Tuning a nanobody against a CBS domain-containing protein

The target is a CBS domain-containing protein: MTQYPSRTQQAGSTDGIGLTARDAMHAPGPQVDDHMTVDVALSVLIGARVPHLLLRDEDGRCAGLVTRAQLAAHRGGSWYIDRTRLRDIPLDRGPFTSSGAALDEAEAAMRDRTLDVSPVIDEHGYALGILALTS

The starting nanobody, numbered sequentially along its chain: QWQLVESGGGLVQAGGSLRLSCTASGFPTLPNFLGWYRQTAGNEREWVALINIDGIPNYADSVKGRFTISRDNAKNTVYLQMNSLKPEDTAVYYCTALVQVPRTYDLHQYWGQGTPVTVSS

Backbone model:
């Protein structure tokens, strides 16, 4: 019969053709150690001309994502100190988007959590990309 | 095998100047960032300055206006010109490189062995 998972027109969820988060994700951009300081991470964001950094923990697994706006807000706060590490600031810590998740479900979960962007991870927790909501 | 080799450290009087150099070699690509950290005994390493591949610098507040970072991509070398030195600048200065791992998007940070700088009053 059908070689494809979605041979019929499906009315649901974004198109019914079986797209996953992996199918729609963007390249991950730079991935950095979560012990990196906020000041250094801002320098990397500016110098690499990217809107975000993916964070990895000491095991190499995804530890979150940080944007230039988030870092600028923390750097400008009255409690900021120049040794603040990325692991020490309030960030979304998961759950991140599974690469095999149905795309419509992944996007709905992001909207429920008010996330514009999510890391996309494999089954071992390593970052593969990012999923961004379009308005 | 990659290397980061620092030079130019030493003893200098307060108000004096030193120029540190660090040559990177054995990396698969030109480092995306080169820079400097420093460390005093019993403390964590403190960021000093970072410069991207296009020569755009950024500095820690404690050194702005006194230190100048530059790089020569043809020589794969980063420099730190340290002027108006203070005793508080006494530390071991470490060269660092942020390098993209080939065939990935991972940006890994690498460290040199350090070059000691002592600023006497």
């Amino acid at each position: 019969m059908t070689q494809y998972p979605s041979r019929t027109q499906q009315a649901g969820s974004t198109d019914g053709i079986g797209l996953t988060a992996r199918d729609a994700m963007h390249a991950p951009g730079p991935q950095v150690d979560d012990h990196m300081t906020v000041d250094v991470a801002l320098s990397v964001l500016i110098g690499a001309r990217v809107p975000h950094l993916l964070l990895r923990d000491e095991d190499g697994r995804c530890a979150g994502l940080v944007t230039r706006a988030q870092l600028a807000a923390h750097r400008g706060g009255s409690w900021y100190i120049d040794r603040t590490r990325l692991r020490d600031i309030p960030l979304d810590r998961g759950p991140f988007t599974s690469s095999g998740a149905a795309l419509d479900e992944a996007e709905a979960a992001m909207r429920d959590r008010t996330l514009d962007v999510s890391p996309v991870i494999d089954e071992h927790g390593y970052a593969l990309g990012i999923l961004a909501l379009t308005s | 095998q990659w290397q980061l080799v620092e030079s130019g450290g030493g003893l200098v009087q307060a108000g004096g100047s030193l120029r540190l150099s660090c040559t990177a070699s054995g990396f698969p690509t030109l480092p995306n960032f080169l820079g400097w950290y420093r460390q005093t005994a019993g403390n964590e390493r403190e960021w000093v300055a970072l410069i991207n591949i296009d020569g755009i610098p950024n500095y820690a507040d404690s050194v702005k206006g006194r230190f100048t970072i530059s790089r020569d991509n043809a020589k794969n070398t980063v420099y730190l010109q340290m002027n108006s030195l203070k005793p508080e600048d006494t530390a071991v200065y470490y060269c660092t490189a942020l390098v993209q791992v080939p065939r990935t998007y991972d940006l890994h940070q690498y460290w040199g062995q350090g070059t000691p700088v002592t600023v006497s009053s």

All structures and binding effects here are computed, not measured.

What does N58L do? In the binder's CDR2 loop, N58 rests against target S43 and hydrogen bonds to it. Predicted affinity falls, so the starting design remains the parent, the best sequence so far. The mutant has no reliable modelled pose, though leucine's greasy bulk may sit poorly beside a small polar serine.

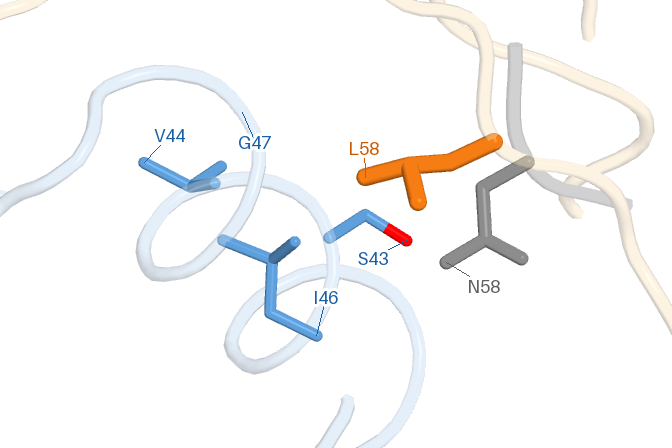
N58L near target S43, V44, I46 and G47, with the old side chain gray, the new one orange and target residues blue. These views use one predicted model apiece and draw its polar contacts as dashes; only those that persist from model to model count as bonds in the text.

How does F33M/D106Y fare? Binder F33 in CDR1 touches target V44 and G47, while D106 in CDR3 forms a salt bridge with target R56. The mutant ranks about level with the parent and is not kept. M33 now meets target S43, and Y106 lies against target V32, D33 and R56, hydrogen bonding to D33. A gain at one site might offset a loss at the other, or both changes might be neutral.

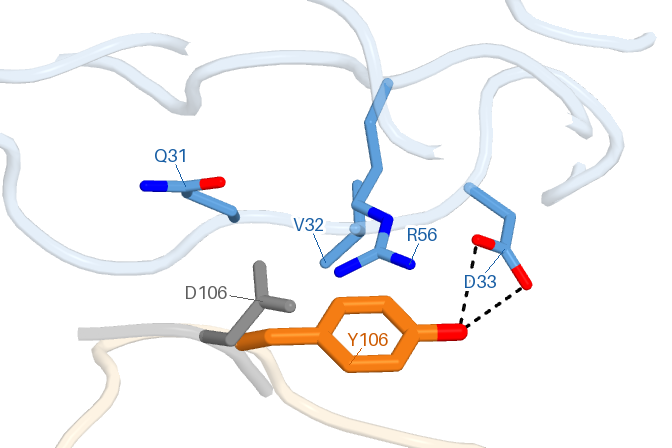
D106Y beside target Q31, V32, D33 and R56.

What about N58Y, which puts a tyrosine where asparagine bonds to target S43? It scores below the parent, and its placement is uncertain. Tyrosine can hydrogen bond too, but like leucine it takes more room than asparagine, which suggests that space here is limited.

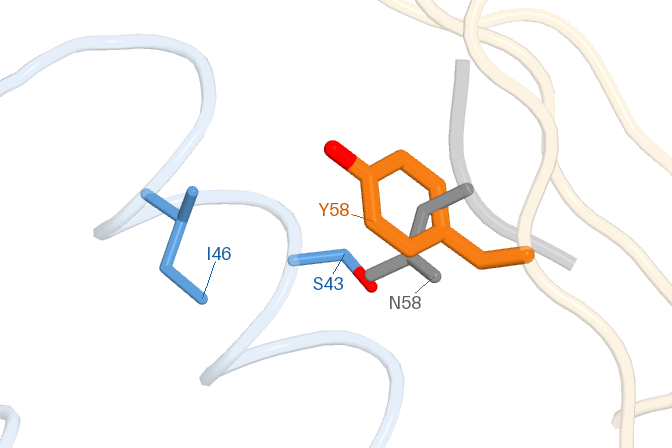
N58Y beside target S43 and I46.

What happens with L107S in CDR3? The leucine contacts target V32, and the residue makes backbone hydrogen bonds with target Q31 and R56. The predicted effect is negative, and no dependable pose emerges. Serine has the same backbone groups, so the likely loss is the hydrophobic side chain that helps hold them in place.

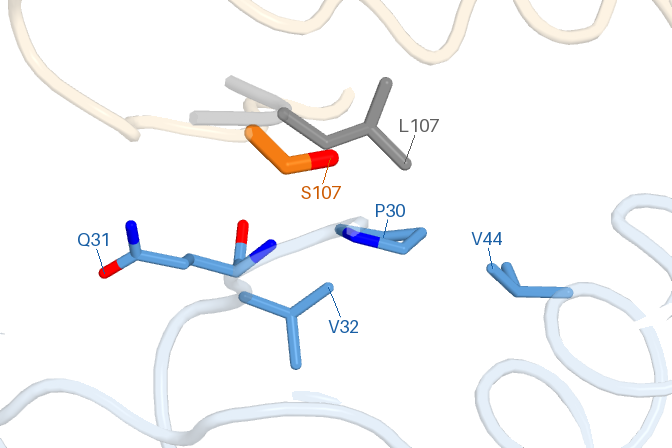
L107S with target P30, Q31, V32 and V44.

How does L50W compare? Binder L50 in CDR2 only grazes target V40, S43 and V44. The mutant is predicted to bind worse. There is no trustworthy structure to inspect, but tryptophan may be too large for the gap beside this target helix.

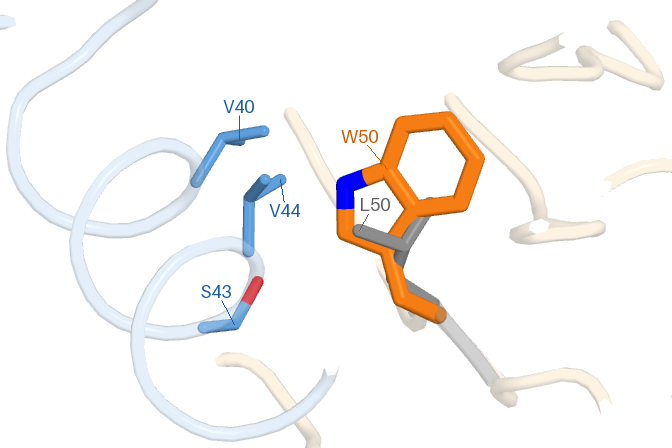
L50W facing target V40, S43 and V44.

What does D106F do, trading the salt bridge with target R56 for an aromatic ring? Predicted affinity rises sharply, and this mutant becomes the parent. F106 spreads across target Q31, V32, D33 and R56, while binder W47 gains a contact with target S43. The ring probably covers these strand residues better than a short acid can, and it removes a negative charge near target D33. Tyrosine reached a similar patch, so F33M may have masked a benefit in that mutant.

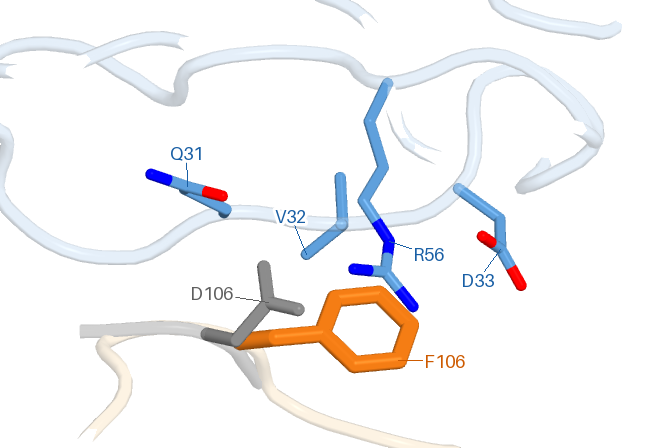
D106F with target Q31, V32, D33 and R56.

Where does F33W/Y105Q land? In this parent, F33 sits against target V44, G47 and A48. Binder Y105 covers target P28 and G29 and pairs with Q31 through a backbone hydrogen bond. The mutant ranks far worse and cannot be placed with confidence. Tryptophan may crowd the helix, or glutamine may lack the flat face that suits a proline and glycine, but the two effects cannot be separated.

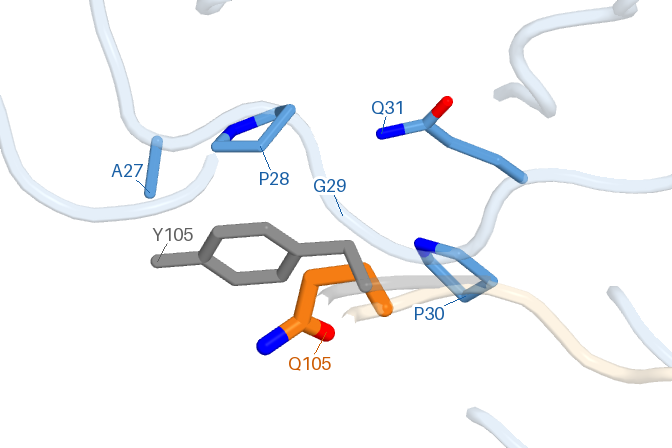
Y105Q along target A27, P28, G29, P30 and Q31.

What comes of F106M/L107E? Binder F106 covers target Q31, V32, D33 and R56, and L107 touches target P30 while bonding to the backbone of Q31. The predicted effect is strongly negative, with no clear pose. Losing the ring and placing a charge against a nonpolar patch are both plausible costs, and the second would agree with L107S.

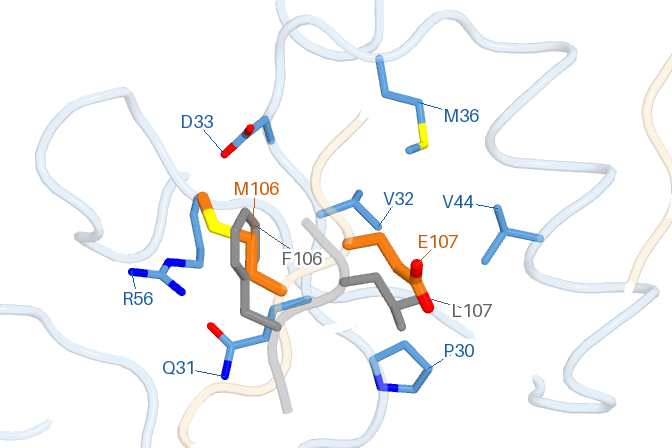
F106M/L107E amid target P30, Q31, V32, D33, M36, V44 and R56.

How about L50I, which reshapes the leucine that brushes target V40, S43 and V44? This mutant ranks worse than the parent. I50 still skims V40 and S43. Elsewhere, binder Y37 picks up target V40, and binder W47 loses target S43. These small shifts do not clearly explain the result.

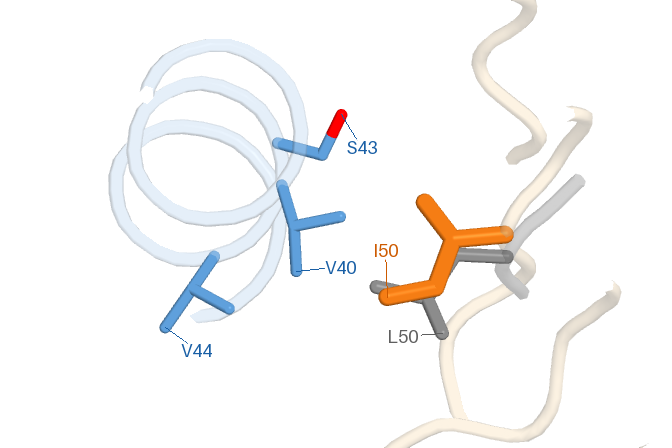
L50I facing target V40, S43 and V44.

What is the effect of D54G/N58G in CDR2? Binder D54 forms a salt bridge with target R49, and N58 still hydrogen bonds to target S43. The mutant scores above the parent, and both changes carry forward. G54 makes no consistent contact and G58 only grazes S43, so the contacts do not account for the gain. Glycine may let the loop settle more comfortably, which would fit the poor showing of larger residues at 58, but neither change is tested alone.

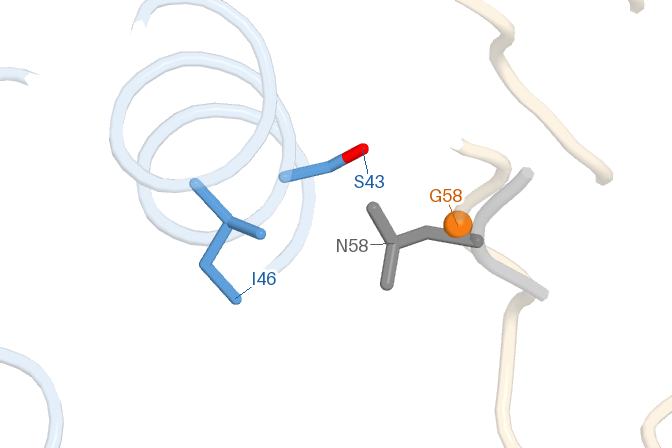
N58G beside target S43 and I46.

What follows from L98K in CDR3? In the current parent, L98 makes only light contact with target M36 and V44. Predicted affinity falls steeply. The binder adopts a different pose, with K98 just reaching target H74 and I81. A charge is probably hard to accommodate beside the original hydrophobic pair, so even a lightly touching residue can matter.

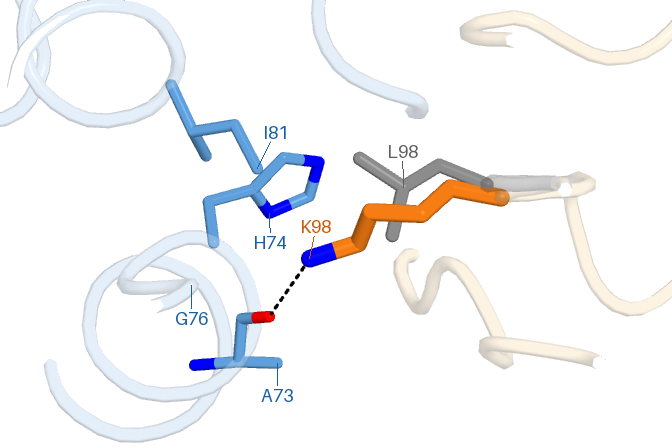
L98K near target A73, H74, G76 and I81, with the parent overlaid on the mutant's pose.

How does N52S perform? Binder N52 in CDR2 leans on target G47 and hydrogen bonds to its backbone. The predicted effect is positive, making this the new parent. S52 keeps the contact without the hydrogen bond, and binder I56 now rests on target G47 and R49. The shorter side chain may let the loop approach the end of the helix more closely.

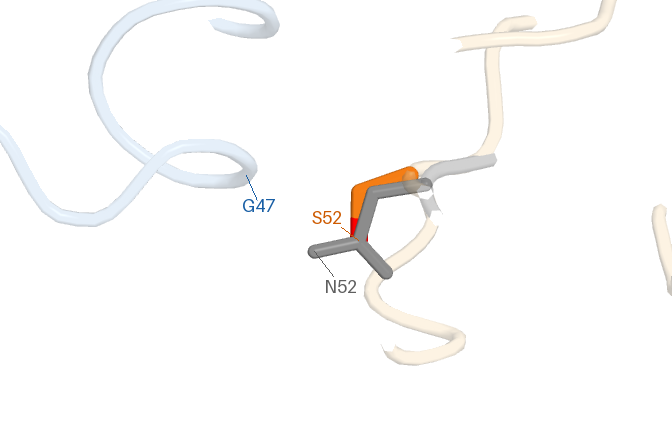
N52S beside target G47.

What about G54D/Y105W? Binder G54 has no regular partner, while Y105 lies over target P28 and G29 and bonds to the backbone of Q31. Predicted affinity is about unchanged, so the parent stays. D54 only brushes target R49, and W105 keeps the tyrosine's contacts while adding target A27. A larger ring seems tolerated, with no evident benefit in this pairing.

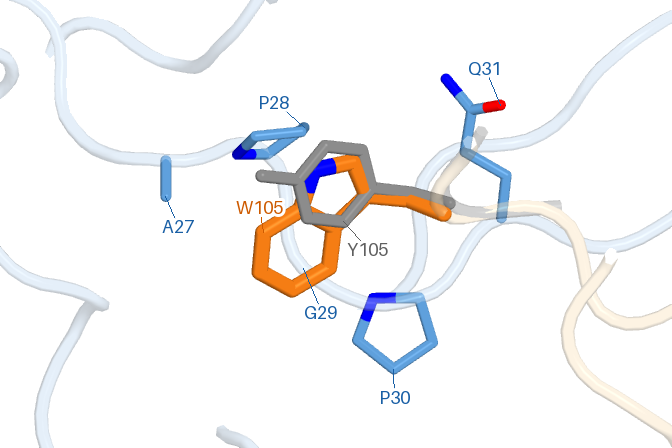
Y105W along target A27, P28, G29, P30 and Q31.

Where does L50T rank, replacing the leucine at the edge of target V40, S43 and V44? It comes out roughly even with the parent and is not adopted. T50 retains only a glancing contact with S43. Leucine's contacts appear to contribute little in this parent, though why threonine is tolerated when isoleucine was not in an earlier one is unclear.

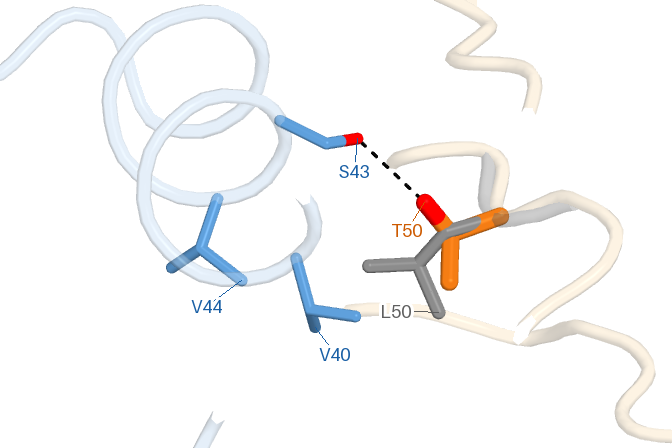
L50T facing target V40, S43 and V44.

What does G54D/Y105F do? Again, binder G54 lacks a steady contact, and Y105 engages target P28, G29 and the backbone of Q31. The predicted effect is neutral, and the parent is retained. D54 restores the salt bridge with target R49, and F105 preserves the tyrosine's contacts. Unless the changes cancel, neither that salt bridge nor the tyrosine hydroxyl seems to matter much.

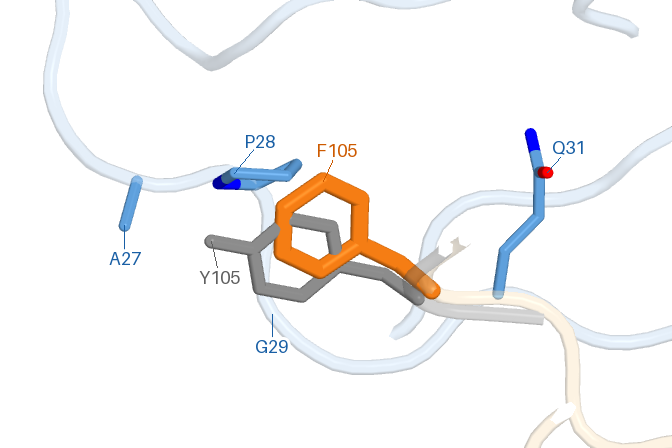
Y105F along target A27, P28, G29 and Q31.

The best design overall is N52S/D54G/N58G/D106F, which has a confidently modelled interface and is predicted to bind far better than the start: QWQLVESGGGLVQAGGSLRLSCTASGFPTLPNFLGWYRQTAGNEREWVALISIGGIPGYADSVKGRFTISRDNAKNTVYLQMNSLKPEDTAVYYCTALVQVPRTYFLHQYWGQGTPVTVSS

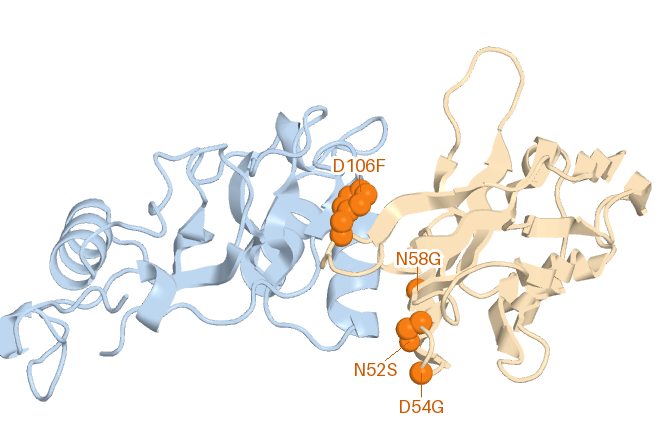
The final complex, with the target pale blue, the binder pale orange and the changes N52S/D54G/N58G/D106F as orange spheres.

Against this target, the predictions favor a hydrophobic CDR3 stretch whose backbone pairs with target Q31. That means an aromatic ring at binder 105 over target P28 and G29, phenylalanine at 106 against target Q31, V32 and R56, and leucine at 107 on target P30 and V32. D106F gives the largest predicted gain.

Around the target helix, binder F33 covers V44, G47 and A48, and binder W47 covers D39, V40 and S43. Binder L98 meets target M36. In CDR2, the favored design has serine at 52 and glycine at 58, with I56 reaching target G47 and R49, while position 54 appears less demanding. Binder E44 and D61 form modelled salt bridges with target R85 and R75, respectively, though no mutant tests them.

The predictions argue against leucine or tyrosine at binder 58, tryptophan or isoleucine at 50, lysine at 98 and polar residues at 107. Losing the ring at 105 or 106 also looks risky, although that evidence comes from paired changes. Overall, they favor nonpolar coverage from CDR3 and a compact CDR2 over keeping every side-chain hydrogen bond and salt bridge.